# Design review of a minibinder against a bacterial VOC family protein

The target was a bacterial VOC family protein.

Target sequence: MEARFGHVNLVARDWRALAAFYIRVFGCSLVPPERDYQGPELSAGTGVPEAALRGVHLRLPGLGSEGPTLEIYEYAQELDRPPSAANRHGFGHLAFAVPDVEAARSIVLGEGGEPVGDVVTLQTSDGRHVTWAYVTDPEGNILELQSWAPA

Starting binder sequence: MSKKAKDNKENLKVILLIMYESSEEYREKMKNGELTLEELRELVKDYAKVYADDLEGYNEKKFFEYVDELSYDELMEIVKEVIKEADQ

All structures and outcomes described here were predicted by computation, and none was confirmed by experiment.

## The center of the binder's third helix

The first step, K49G, was computed to be highly favorable. Binder K49, in helix 3, had formed a salt bridge with target E34 and a hydrogen bond from its backbone to target R16. Glycine kept the hydrogen bond and gave up the salt bridge, so the contacts alone did not explain the gain. The lysine may have hindered the seating of the helix. G49 was carried into the working design.

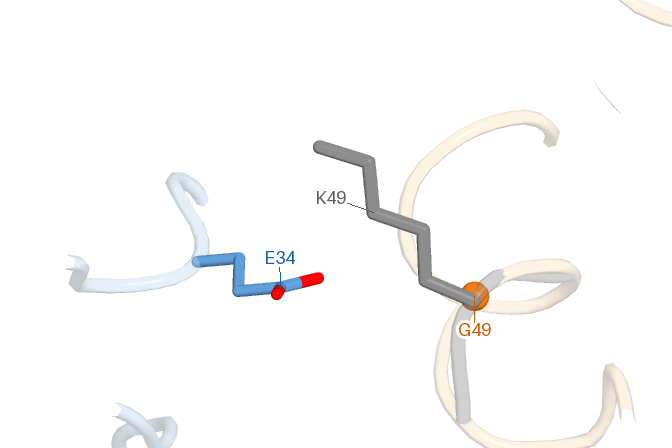
K49G beside target E34, with the old side chain in gray, the new residue in orange and the target in blue. These views use one predicted model apiece and draw its polar contacts as dashes; the text follows the consensus of the predictions, so the two can differ.

With V50E, predicted binding was far weaker. Binder V50 had rested against A19 and A20 of a target helix and L30 of a target loop, whereas the glutamate variant could not be placed with confidence. Burying a charge among these nonpolar residues was probably costly, and valine stayed.

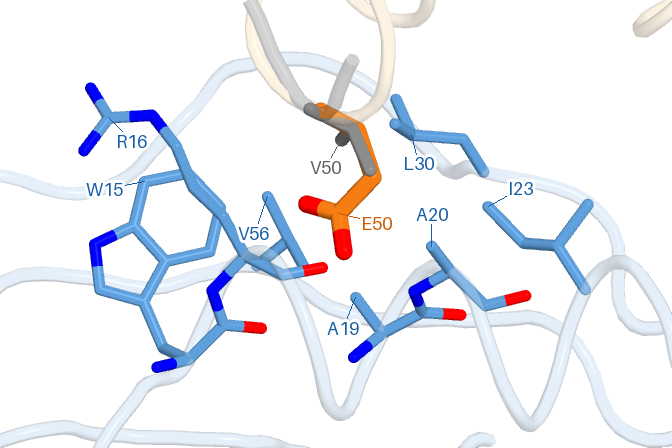
V50E laid onto the earlier design's pose, among target residues including A19, A20 and L30.

V50F, at the same position, also ranked far worse. No reliable bound arrangement emerged to replace the valine's contacts. Since phenylalanine is nonpolar too, the result suggested that size and shape mattered here as well as hydrophobicity.

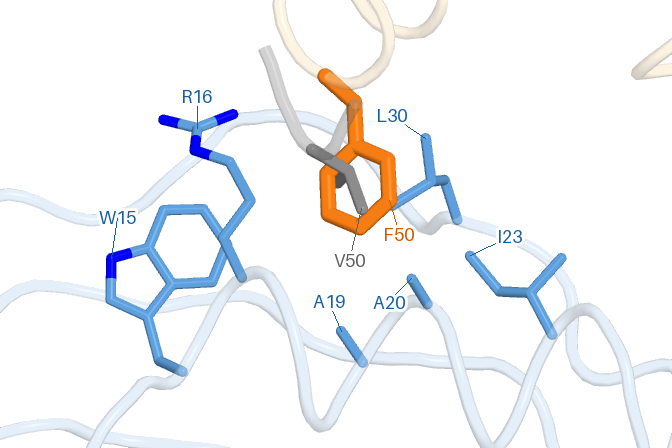
V50F with target W15, R16, A19, A20, I23 and L30.

## Where the binder's first and second helices meet

Predicted affinity decreased sharply with E25N. Binder E25, in helix 2, had lain against target loop residue S65, and with asparagine the binding mode became uncertain. The shorter, neutral side chain might have lost that contact or destabilized the helix, since asparagine is a poor helix former. The mutation was dropped.

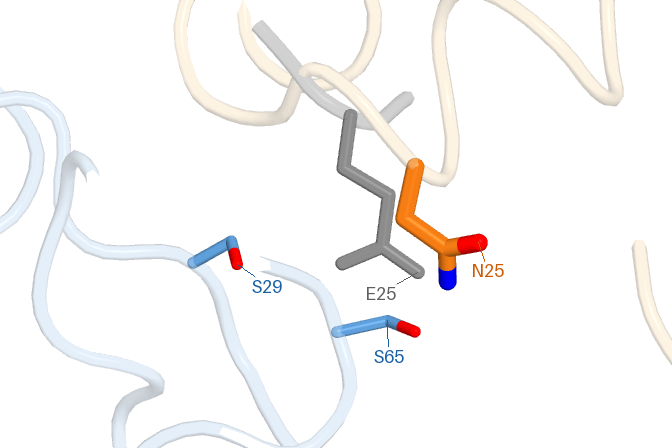
E25N near target S29 and S65.

The next mutation, Y26V, was expected to reduce affinity greatly. Binder Y26, also in helix 2, had leaned on target S29 and hydrogen-bonded to the backbone of target L30. Valine has neither the reach nor the hydroxyl for that role, which plausibly explained why the variant had no dependable placement. Tyrosine was retained.

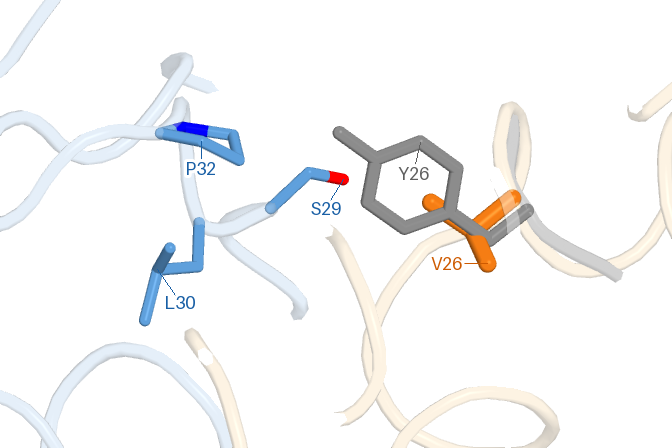
Y26V superimposed on the earlier design's pose, with target S29, L30 and P32.

S22V was computed to be strongly unfavorable and was set aside. Binder S22, at the end of helix 1, had touched target I23. Valine kept that contact and added target G27, but the neighboring binder S23 no longer packed against target S29. A side chain branched so close to the backbone may have disturbed the turn into helix 2.

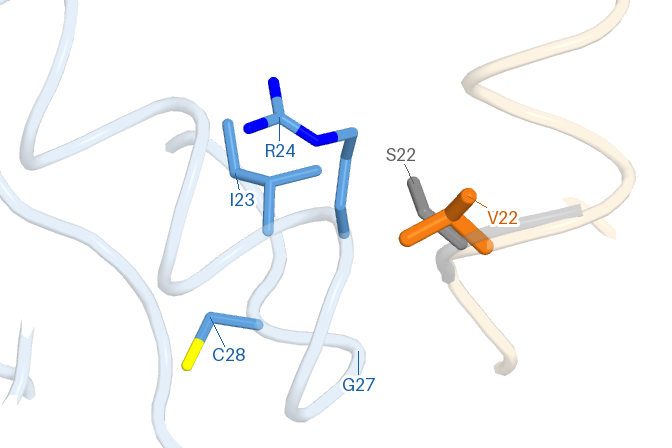
S22V next to target I23, R24, G27 and C28.

## The face against the target helix

Y51F ranked better and joined G49 in the working design. Just before this step, binder Y51 in helix 3 contacted only target A20, while phenylalanine reached target I23 and R24 as well. Binder V50 also gained contact with target W15, and binder D54 formed a salt bridge with target R24. Removing the hydroxyl apparently let the ring, and the helix carrying it, settle more closely against the target.

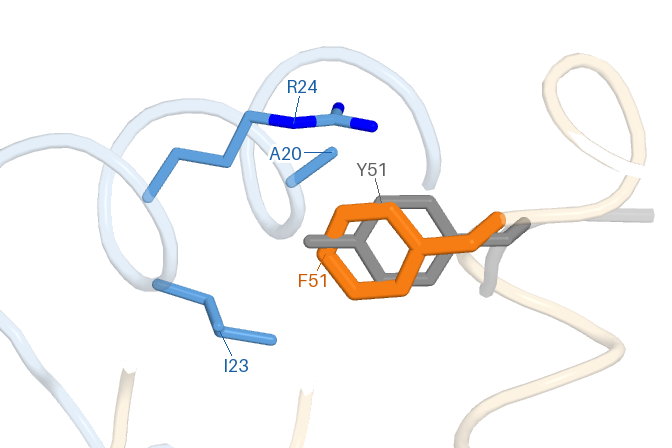
Y51F facing target A20, I23 and R24.

V50F was then tried in the presence of F51, and predicted binding was again far weaker. This time the complex could be interpreted. The ring kept the valine's contacts with target W15, A19 and L30 but exchanged A20 for R16. Meanwhile binder D46 came away from target L30, binder Y47 from target I23, and binder G49 lost its backbone hydrogen bond to target R16. The bulky ring seemed to act as a wedge, and V50 remained.

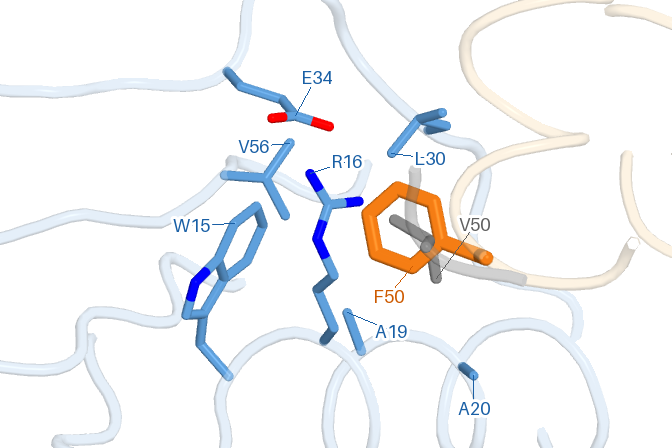
V50F surrounded by target residues including W15, R16, A19, A20 and L30.

D54V left predicted affinity essentially unchanged. The binder's aspartate, farther along helix 3, had paired with target R24, whereas valine made no persistent contact with the target. The salt bridge thus appeared to contribute little, as is common for ion pairs exposed to water. The working design kept D54.

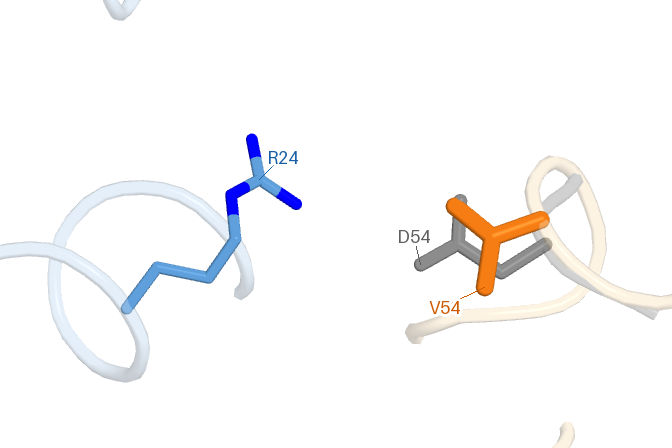
D54V opposite target R24.

## The third helix along the target loop

E42L ranked about level with the working design and was not adopted. Both glutamate and leucine at this binder position lay against target P32. The proline seemed to be served as well by the glutamate's methylene groups as by a fully nonpolar side chain.

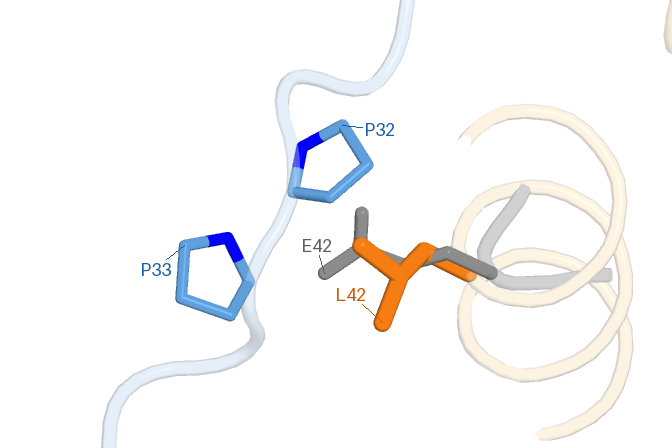
E42L alongside target P32 and P33.

A large decrease in predicted affinity followed D46K. Binder D46 had contacted target L30 while sitting close to the like charge of target E34. Lysine could in principle have turned that repulsion into attraction, yet the variant had no well-defined position on the target. Simple charge matching did not account for the result, and lysine was discarded.

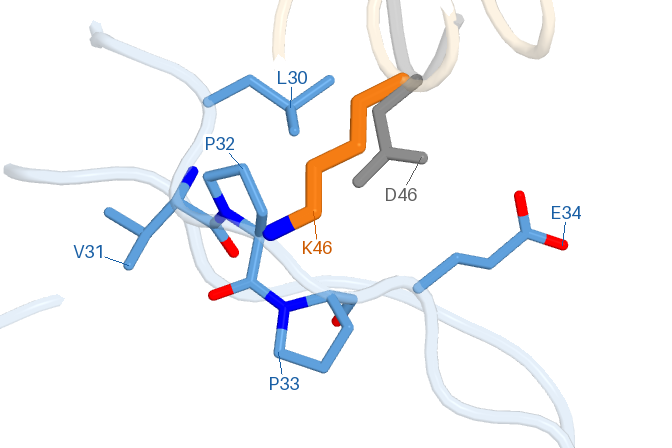
D46K placed on the earlier design's pose, beside the target loop from L30 to E34.

Y47F was computed to be very unfavorable. Binder Y47 had packed against target I23 and L30 and made a hydrogen bond to the L30 backbone. With phenylalanine, the complex was no longer predicted reliably. Because the mutation removed only the hydroxyl, that hydrogen bond was probably an important anchor, and Y47 was kept. The same substitution had ranked better at binder position 51, where the tyrosine made no hydrogen bond to the target.

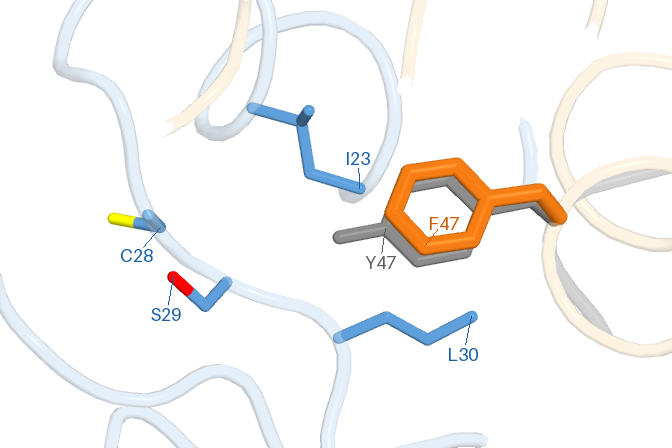
Y47F with target I23, C28, S29 and L30.

## Around target A20 and R24

Predicted binding was weaker with F51L. Where binder F51 had spanned target A20, I23 and R24, leucine touched only A20. Binder D46 also ceased to sit near the like charge of target E34, but any relief from that seemed too small to offset the lost packing. The broad aromatic ring appeared to cover this surface better, and it stayed.

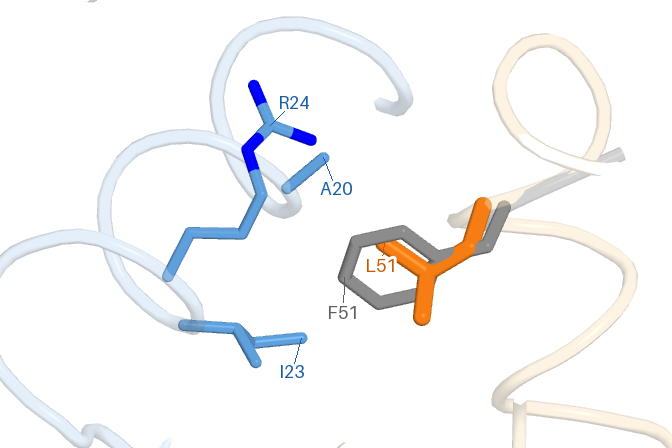
F51L against target A20, I23 and R24.

V50S was expected to reduce affinity substantially and was rejected. Binder V50 had nestled among target W15, A19, A20 and L30, while the serine variant gave no trustworthy complex. Serine was presumably too small and polar for the site. Taken with glutamate and phenylalanine, it pointed to a need for a compact hydrophobic side chain.

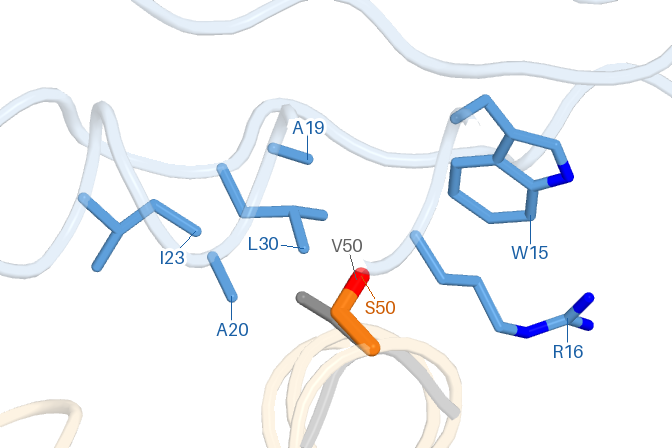
V50S overlaid on the earlier design's pose, with target residues including W15, A19, A20 and L30.

The mutation D54E was computed to be roughly neutral, so aspartate remained. The binder's longer glutamate preserved the salt bridge with target R24. Neither lengthening the acid here nor removing it in D54V had much effect, which suggested a tolerant position at the edge of the interface.

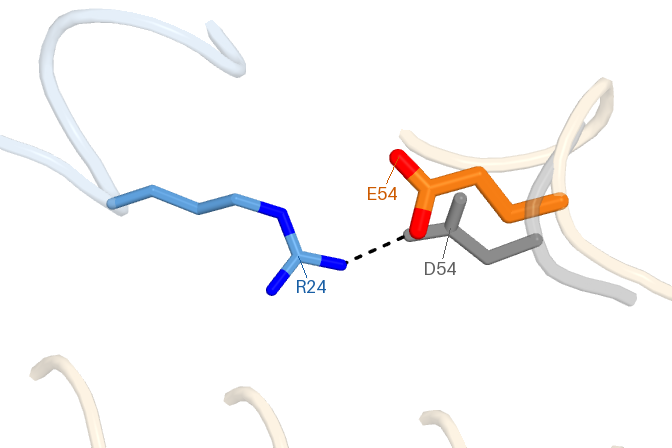
D54E and target R24.

## The target's proline pair

Predicted affinity increased with D46M, which was carried into the working design. The binder's aspartate had packed only against target L30, with its charge near target E34. Methionine kept L30 and extended along target P32, P33 and E34. The gain probably came from wider nonpolar contact, relief of repulsion, or both. Lysine had also been long and had also removed the negative charge, so methionine's neutral, hydrophobic character seemed to matter.

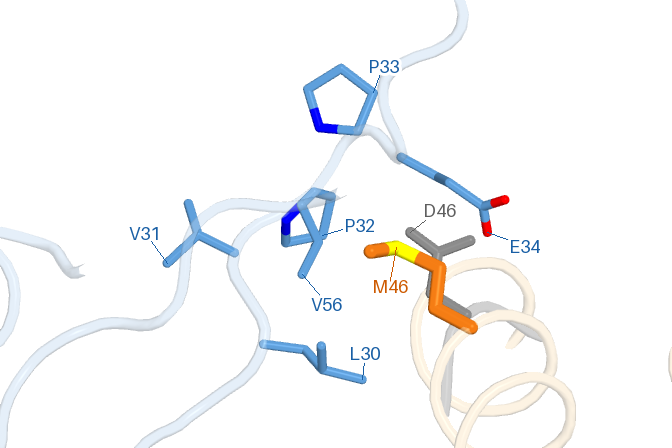
D46M along target L30, V31, P32, P33 and E34, with target V56 also drawn.

## The binder's first helix

N8S made no appreciable difference to predicted binding and was not kept. Neither asparagine nor serine at this binder position held a stable contact with the target, consistent with a site outside the interface.

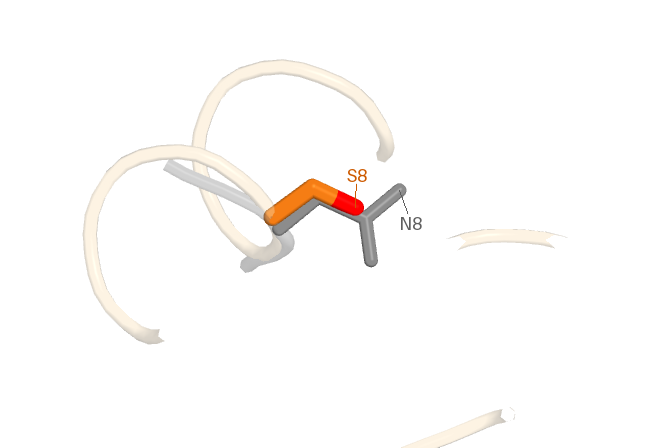
N8S, with no target residue near enough to be drawn.

S22L ranked about the same as the working design, which retained serine. By this point binder S22 only grazed target I23, G27 and C28. Leucine packed against target I23 and R24, without a net benefit. Its tolerance argued against bulk alone as the problem with S22V and fitted the idea that valine's branching was responsible, although the two mutations were made in different working designs.

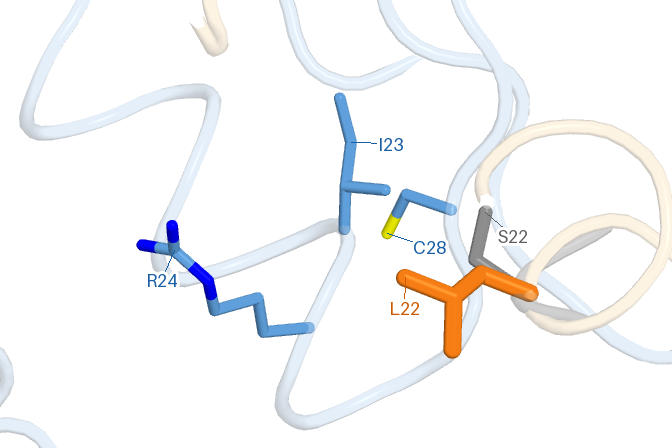
S22L near target I23, R24 and C28.

## The interface as a whole

The best design overall combined K49G, Y51F and D46M. It ranked far better than the starting binder, and its interface was predicted with confidence.

Final binder sequence: MSKKAKDNKENLKVILLIMYESSEEYREKMKNGELTLEELRELVKMYAGVFADDLEGYNEKKFFEYVDELSYDELMEIVKEVIKEADQ

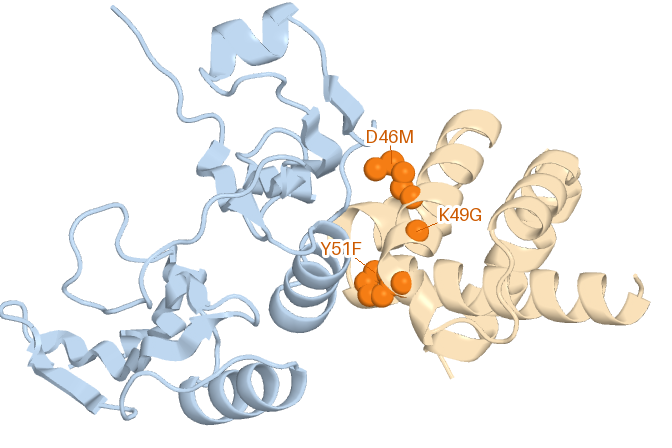
The final complex, with the target in pale blue, the binder in pale orange and the side chains that differ from the start as orange spheres.

The predictions favored a binder whose third helix presented a mostly nonpolar face to the target helix from W15 to R24 and the target loop from L30 to E34. On the binder, this meant a compact valine at 50, an aromatic ring without a hydroxyl at 51, and a flexible, uncharged methionine at 46, with glycine preferred over lysine at 49. The predictions also favored tyrosines at binder positions 26 and 47, both hydrogen-bonded to the backbone of target L30, and glutamate at binder position 25 beside target S65.

Binder positions 8, 42 and 54 tolerated the substitutions tried, and 22 accepted serine or leucine. The choices to avoid on the binder, by these predictions, were charged, polar or bulky residues at 50, lysine at 46, valine at 22, asparagine at 25, leucine at 51, and replacements that removed either anchoring tyrosine's hydroxyl. Overall, predicted binding appeared to depend more on well-fitted nonpolar packing and hydrogen bonds to the target backbone than on salt bridges.